Designing an antibody against the molybdopterin synthase catalytic subunit

The target is the catalytic subunit of a bacterial molybdopterin synthase: MKVTADPVPYFAQLVKTAIDISEHTAWLASPDCGAVLVFCGNVRQSNRDRIVTRIDYQAYESMALSQLTAVVQSLVTEGATRALAVHRLGMLEVGETSVLLGISLPHRKDGFQLLERGMEQIKKLVPIWKHEHYRDGNPAWVEGS

The starting binder is an antibody Fv: VH: QVQLQESGPGLVAPSQSLSITCTVSGFSLTRSKVNWVRQPPGKGLEWLGMIFSGGGTEYNSALKSRLSISKDNSKSQVFLKMNSLHTDDTARYYCARTSPFGMDYWGQGTTLTVSS VL: DIVLTQSPASLSASVGETVTITCRASGNVGGNLAWYQQKQGKSPQLLVYSASRLADGVPSRFSGSGSGTQYSLKINSLQPEDFGSYYCQHKYDPPHTFGGGTKLEIK

Backbone model:
């Protein structure tokens, strides 16, 4: 029995550590794929005319994991060779990555639309919300990732 | 072929410091996390910490004050340093590569004995 | 820190039997649970990840299940090569702790 990094074509995770983008892009790569496409959602300093200092991401964990998994599974069904989604929960500072969505494909052509659709599905379906903290004023809860 | 190999001093006196080197081949430290795990004789596995592709670290909270993980990407080496050794630190020390799935490749481990 | 409690600590069984090992977490681990097998004198090997997915090359007689705080590893129709120690580990809130282990011995 060998322990190898292995060919399950998709996965999703909820994590409470930094997302290791380089590790995940390495997993997406394969000899049959000429394209790896990733989206990194990062905490931005500016949101709706306010200065964000940090964001606390929360989720209904079992449902969020189930829905993230369904999204990446659908991306493989729709043509990705591999797909992954990782969402970080807890307190994130400006510049940290809150969500990584990635796919690999033989060719990039349809991959951009597929990646965009995947991110739209995450935003619509996955019960993750954020508690934004601002330089000025009280924190606010905002839906989505 | 992915391989990891630990090397360390074997025997160290109490209160001194430990340095163990994990030498890797078949993958790049800039694209994988590496974990350290130890196992005292006849006992279970204890997670010590990890180093990310980018060099960030996470540590076992009980050992954090004594523990340091670092790496040299160009030499393909990961380093575990532990200060103020006790006899309870006697164990087999492993390094392991982490995939998104878990620790999928392990070294054979190196034994540390802490004895006066 | 999330503590993983494995049960039983040790278990004797005969070839051909079915066994179940449990891992209870002191807090939700978000399905980030792995199982490892360690044979005597060897390094651990990954069996199951994400609670229920088999690592490549792992026989289908192994299965993992669970969510939230309750997880299980089931081994159907034990083979001689299945005897050894089994550990769960979570990979959610650091530290990424292991369970205390379950030693599976031949009866």
């Amino acid at each position: 029995m060998k322990v190898t990094a292995d060919p399950v074509p998709y996965f999703a995770q909820l994590v409470k550590t930094a997302i290791d983008i380089s590790e995940h892009t390495a997993w997406l790569a394969s000899p049959d794929c000429g394209a790896v496409l990733v989206f990194c959602g990062n905490v931005r300093q500016s949101n709706r005319d306010r200065i964000v200092t940090r964001i606390d991401y929360q989720a209904y964990e079992s449902m969020a994991l189930s829905q993230l998994t369904a999204v990446v599974q659908s991306l493989v069904t729709e043509g990705a060779t591999r797909a992954l989604a990782v969402h970080r929960l807890g307190m994130l500072e400006v510049g940290e990555t809150s969500v990584l969505l990635g796919i690999s494909l033989p060719h990039r052509k349809d991959g951009f639309q597929l990646l965009e659709r995947g991110m739209e599905q995450i935003k619509k379906l996955v019960p993750i919300w954020k508690h934004e903290h601002y330089r000025d004023g009280n924190p606010a809860w905002v839906e989505g990732s | 072929q992915v391989q990891l190999q630990e090397s360390g001093p074997g025997l160290v006196a109490p209160s001194q410091s430990l340095s163990i080197t994990c030498t890797v081949s078949g993958f790049s430290l800039t694209r994988s996390k590496v974990n350290w795990v130890r196992q005292p004789p006849g006992k279970g596995l204890e997670w010590l910490g990890m180093i990310f592709s980018g060099g960030g670290t996470e540590y076992n909270s009980a050992l954090k004050s004594r523990l340091s993980i670092s790496k040299d990407n160009s030499k393909s080496q990961v380093f575990l340093k532990m200060n103020s050794l006790h006899t309870d630190d006697t164990a087999r020390y492993y390094c392991a590569r982490t995939s998104p799935f878990g620790m999928d490749y392990w070294g054979q481990g190196t034994t540390l004995t802490v004895s006066s | 820190d999330i503590v993983l409690t494995q049960s039983p600590a040790s278990l004797s069984a005969s070839v051909g039997e079915t066994v179940t090992i449990t891992c209870r977490a002191s807090g939700n681990v978000g399905g980030n649970l792995a199982w490892y097998q360690q044979k005597q004198g060897k390094s651990p090997q990954l069996l199951v990840y994400s609670a229920s997915r088999l690592a490549d090359g792992v026989p289908s007689r192994f299965s993992g299940s669970g969510s939230g705080t309750q997880y299980s590893l089931k081994i159907n129709s034990l083979q001689p090569e299945d005897f050894g120690s089994y550990y769960c580990q979570h990979k959610y809130d650091p530290p990424h702790t292991f369970g205390g282990g379950t030693k599976l011995e031949i009866k």

The site runs along a target strand from Y10 to V15, through a loop carrying K16, T17, A18 and D20, and into a helix from S22 to W27. E61 and L65 lie nearby on another helix. The antibody's heavy chain mainly covers the end of the loop and the first helix, while its light chain follows the strand toward K16 and E61.

Binder residues carry H: or L: for the heavy or light chain, numbered sequentially along each, and target residues have no prefix. Every structure and binding effect here is computed, with nothing measured. Each step is made on the current lead, the best design so far, and compared with it.

1. What does H:E58T do in CDR-H2? It is expected to hurt badly. The glutamate only grazes T17, yet with threonine the antibody has no reliable modelled position on the target. So faint a contact does not explain so large an effect. The starting design remains the current lead.

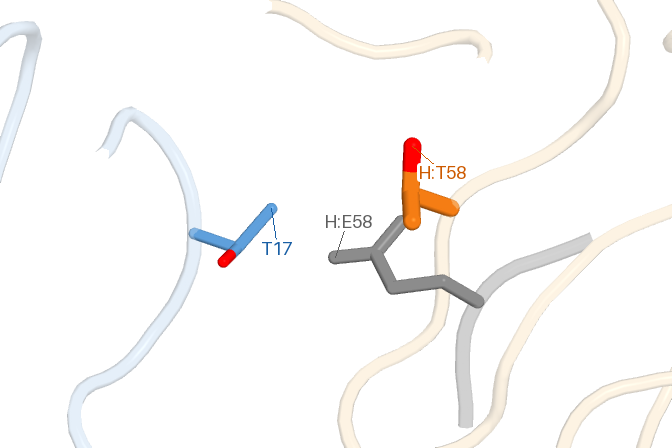
H:E58T near T17, with the old side chain in gray, the new one in orange and target residues in blue. Each close-up shows one of several predicted models, with close polar atoms joined by dashes; some don't hold up in repeat predictions, and the text doesn't count them.

2. How does H:F101L fare in CDR-H3? The substitution is expected to help, and it is carried forward. Phenylalanine rests against both F11 and W27, whereas leucine keeps only F11. Meanwhile, L:L54 and the backbone of L:V58 pick up contacts with A5. A smaller hydrophobic side chain may let the two proteins settle together more comfortably, even though it touches less.

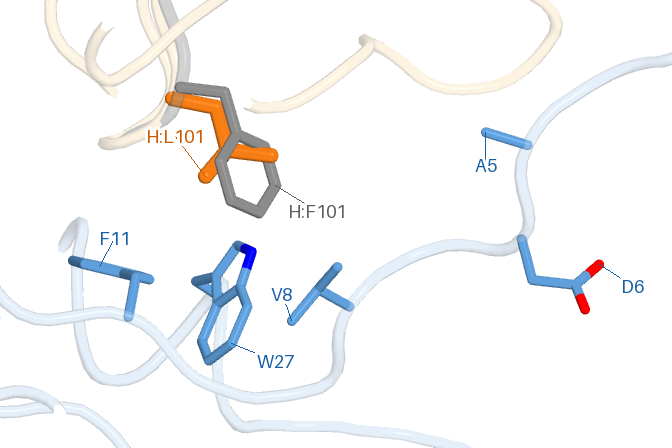
H:F101L with target residues A5, D6, V8, F11 and W27.

3. What about L:G30S in CDR-L1? This is expected to help, so the serine joins the current lead. Glycine just brushes L65, while serine hydrogen-bonds to E61. H:E58 now packs against T17 and L:Y92 against E61, though the new A5 contacts disappear. The likely benefit is a small, uncharged hydrogen-bond donor beside the target's carboxylate.

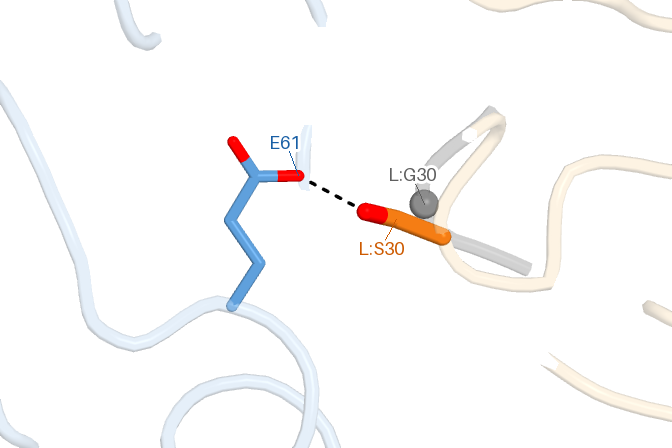
L:G30S beside target residue E61.

4. What happens with H:F52Y in CDR-H2? It is expected to hurt a great deal and is dropped. Both rings lie against A18 and D20, and the only contact lost is between H:E58 and T17. The added hydroxyl may be hard to accommodate against this loop, but the contacts give no clear cause.

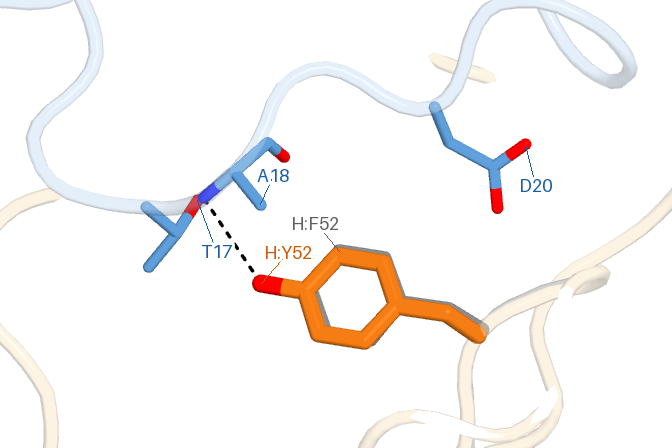
H:F52Y with target residues T17, A18 and D20.

5. And H:S53T, one position along? Predicted binding is about the same, so the current lead stays. Threonine preserves serine's hydrogen bonds to D20 and, with its extra methyl group, packs against D20 and S22. H:T30 gains a backbone hydrogen bond to S22, and L:L54 meets A5 again. However, H:K33 loses its backbone hydrogen bond to E23 and H:E58 leaves T17, so gains and losses may cancel.

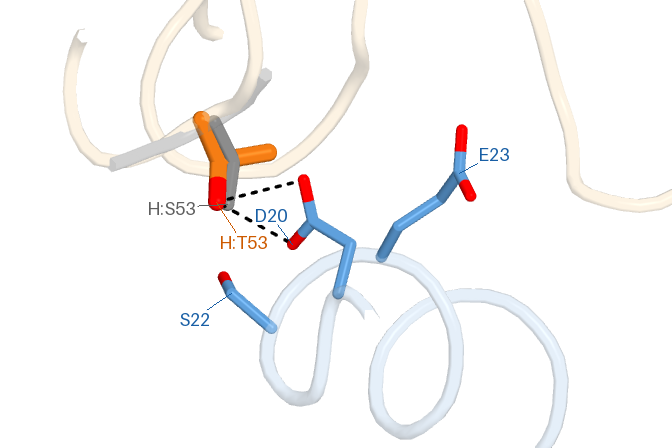
H:S53T with target residues D20, S22 and E23.

6. What comes of H:S99N in CDR-H3? It is expected to make little difference and is set aside. Serine and asparagine both sit at the fringe of E23, and the larger amide finds no new partner. Elsewhere, the H:E58 contact with T17 is traded for that of L:L54 with A5.

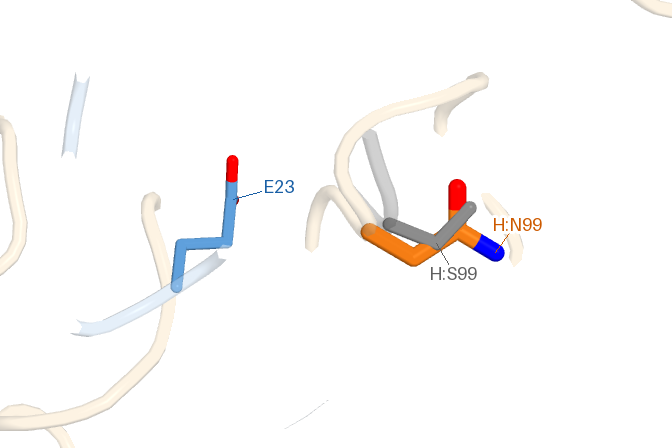
H:S99N near target residue E23.

7. How about H:Y105Q, at the end of CDR-H3? The predicted effect is neutral, and the tyrosine stays. Neither side chain holds a lasting contact with the target, which probably explains why an aromatic ring can give way to an amide. L:L54 again reaches A5, without evident benefit.

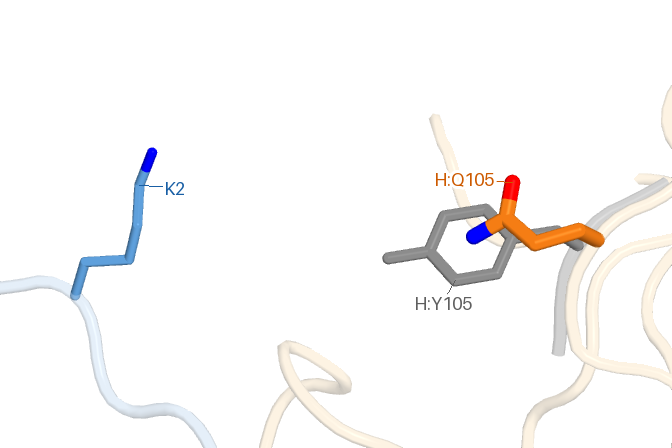
H:Y105Q shown with target residue K2.

8. What does L:N32W do in CDR-L1? It is expected to hurt severely and is discarded. Asparagine hydrogen-bonds to the backbone of L14, on the target's strand. With tryptophan, no dependable complex emerges. A plausible reading is that the large indole cannot fit so close to the strand.

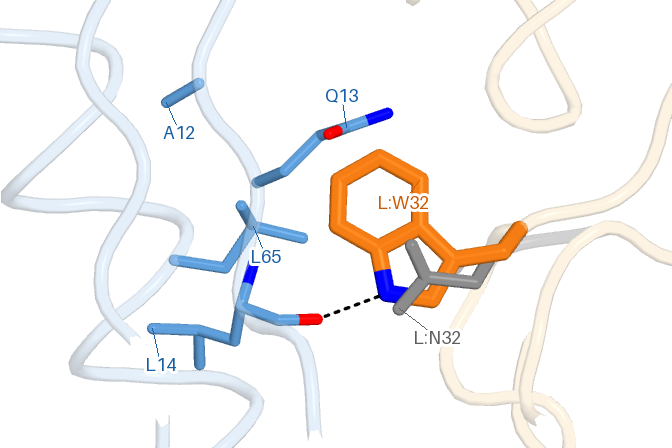
L:N32W with target residues A12, Q13, L14 and L65.

9. What if H:P100K, L:S30R and L:D93Q are made together, across CDR-H3, CDR-L1 and CDR-L3? The combination is expected to hurt heavily, and none of it is kept. In the current lead, H:P100 nestles among F11, E23, H24 and W27, with a backbone hydrogen bond to Q13. L:S30 bonds to E61, and L:D93 forms a salt bridge with K16. The variant disturbs all three spots and has no trustworthy binding geometry, so the blame cannot be assigned to any one substitution.

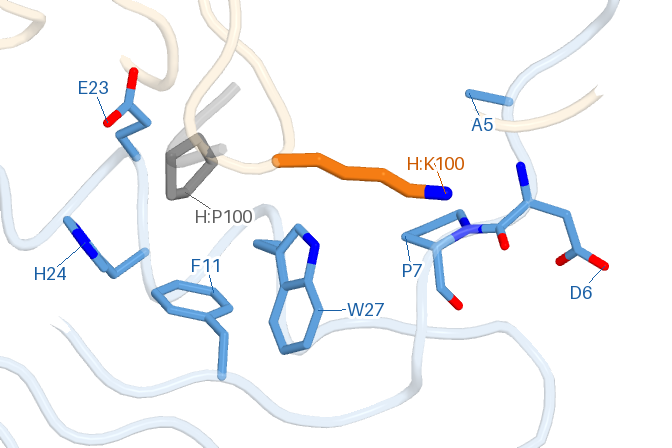
H:P100K, with the variant laid onto the earlier design's pose, among A5, D6, P7, F11, E23, H24 and W27.

10. How does H:P100Y fare alone? It is expected to hurt considerably, so proline stays. Tyrosine packs against D20, E23 and H24 but gives up F11, W27 and the bond to Q13. The antibody shifts, pulling H:R31 off A26 and costing H:K33 its packing and backbone hydrogen bond with E23. The ring seems too large for the space proline fills.

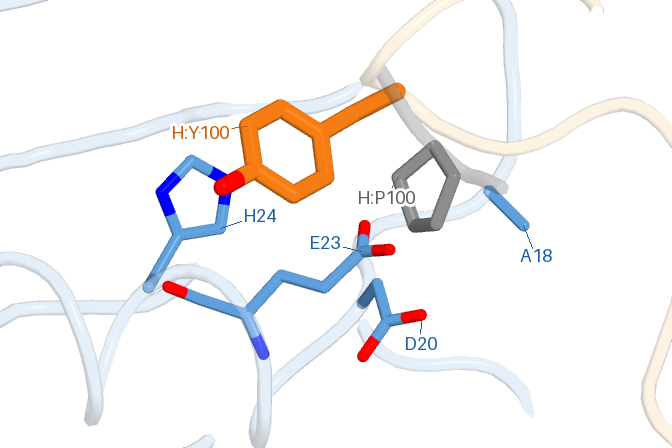
H:P100Y, with the old binder laid onto the new pose, beside A18, D20, E23 and H24.

11. What do H:S53T, H:S99N and L:N32T do in combination? Together they are expected to help, and all three enter the current lead. H:T53 keeps the hydrogen bonds to D20 and packs against D20, S22 and E23, while H:N99 still only skims E23. L:T32 gives up asparagine's bond to L14 and lightly touches L14 and V15. Around them, H:T30 gains a backbone hydrogen bond to S22, H:K33 packs against D20, and L:Y92 pairs its backbone with that of K16. The salt bridge from L:D93 to K16 goes, as does the packing of H:E58 on T17 and of L:Y92 on E61. The heavy-chain substitutions were each neutral alone, but L:N32T has no separate test, so the credit belongs to the set.

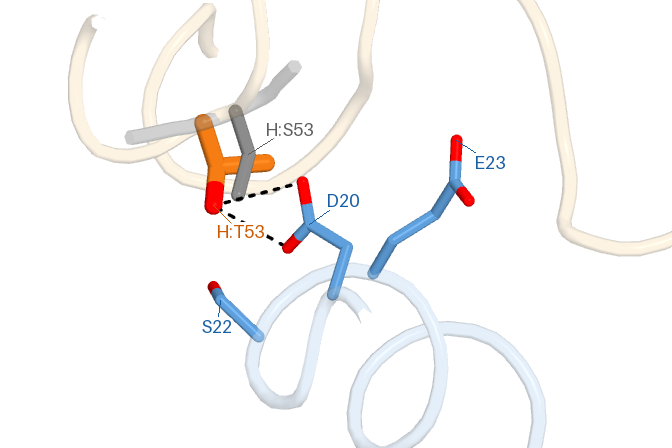
H:S53T with target residues D20, S22 and E23.

12. What is the effect of L:S30D in CDR-L1? It is expected to hurt sharply, and serine is retained. Serine hydrogen-bonds to E61, whereas the aspartate variant has no convincing modelled fit. Aspartate would put a negative charge beside the target's glutamate, and repulsion is the likely problem.

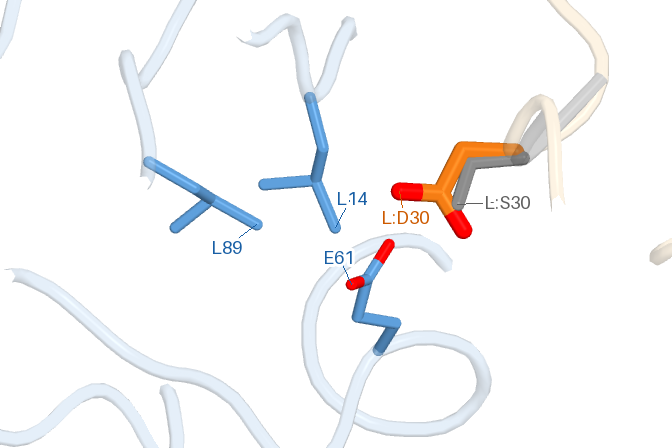
L:S30D, with the variant laid onto the earlier design's pose, near L14, E61 and L89.

13. What about L:G31K, next door? Little change in binding is expected, and it is not adopted. Glycine has no persistent contact, while lysine reaches L65 and L:Y92 packs against E61 again. There appears to be room for a long side chain here, but the added contact brings no predicted advantage.

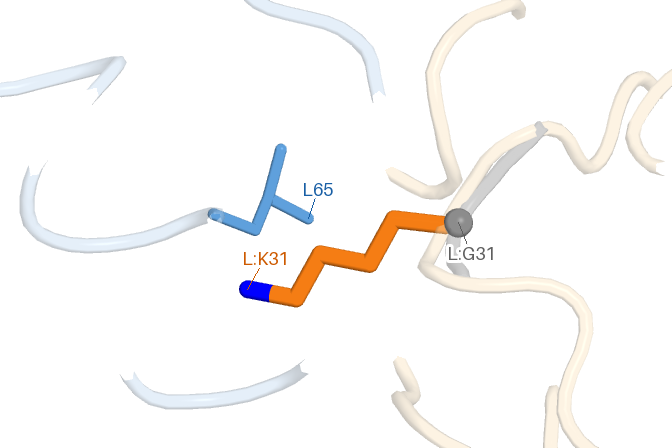
L:G31K beside target residue L65.

14. How does H:F52Y fare now that its neighbour is H:T53? It is again expected to hurt greatly and is left out. Phenylalanine lies against A18 and D20, and this time the tyrosine variant has no reliable placement at all. The same result in two backgrounds suggests that this spot suits a ring without a polar tip.

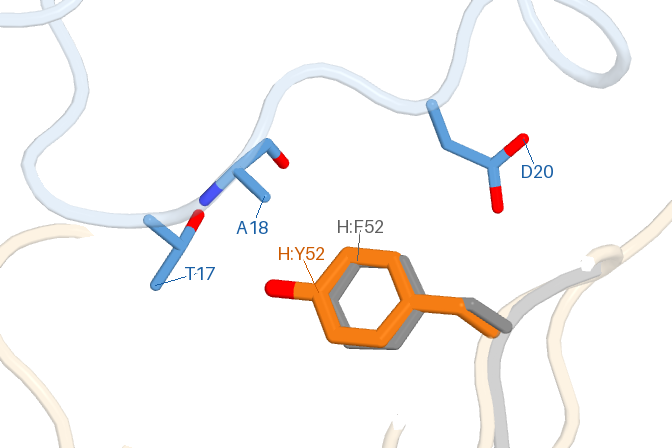
H:F52Y with target residues T17, A18 and D20.

15. What does H:P100G do in CDR-H3? It is expected to hurt badly, so the current lead stands. Glycine removes the ring that sits among F11, E23, H24 and W27, and no credible complex is found. It also makes the backbone more flexible. Taken with the tyrosine result, this suggests that proline supplies both the right volume and a useful loop shape.

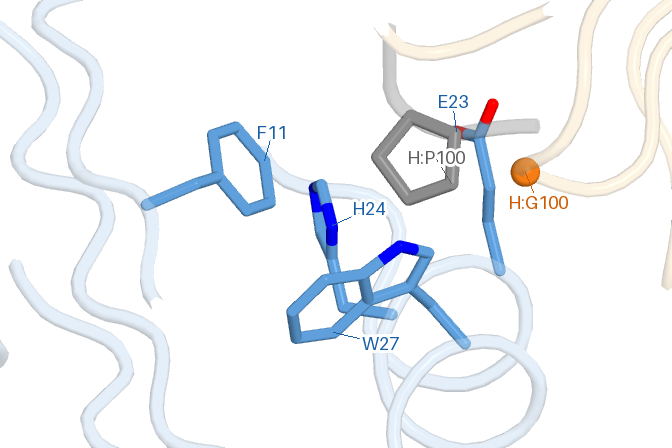
H:P100G with target residues F11, E23, H24 and W27.

The best design overall comes from step 11 and carries H:S53T, H:S99N, H:F101L, L:G30S and L:N32T. It is predicted to bind far better than the starting antibody, and its interface is modelled with confidence.

Its sequence is: VH: QVQLQESGPGLVAPSQSLSITCTVSGFSLTRSKVNWVRQPPGKGLEWLGMIFTGGGTEYNSALKSRLSISKDNSKSQVFLKMNSLHTDDTARYYCARTNPLGMDYWGQGTTLTVSS VL: DIVLTQSPASLSASVGETVTITCRASGNVSGTLAWYQQKQGKSPQLLVYSASRLADGVPSRFSGSGSGTQYSLKINSLQPEDFGSYYCQHKYDPPHTFGGGTKLEIK

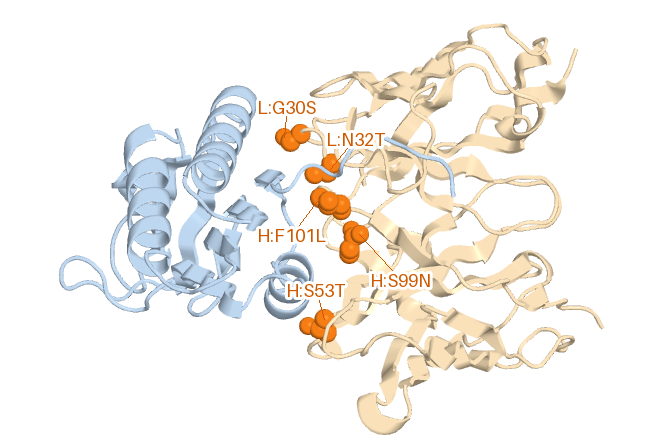
The whole final complex, with the target in pale blue, the binder in pale orange and the side chains that differ from the start as orange spheres.

So what does this target want from a binder? At the centre, the predictions favor compact hydrophobic side chains: proline at H:100 among F11, E23, H24 and W27, and leucine over phenylalanine at H:101 against F11. Along the loop and helix, they favor phenylalanine at H:52 on A18 and D20, and a small hydroxyl side chain at H:53 to bond with D20. H:K33 supplies a salt bridge to E23, though no step tests it.

On the light chain, the predictions favor a small neutral donor at L:30 facing E61, which in the final model also bonds to L:N28 and L:Y92. L:32 appears to need a modest side chain beside L14, with threonine succeeding as part of a set. L:R53 and L:Y92, both untested, hold the two ends of the strand.

The predictions argue against tyrosine or glycine at H:100, tyrosine at H:52, tryptophan at L:32 and a negative charge at L:30. They also prefer glutamate to threonine at H:58, for reasons the contacts leave open. Added contacts alone are a poor guide: lysine at L:31 touches more for no predicted gain, while leucine at H:101 touches less and is expected to help.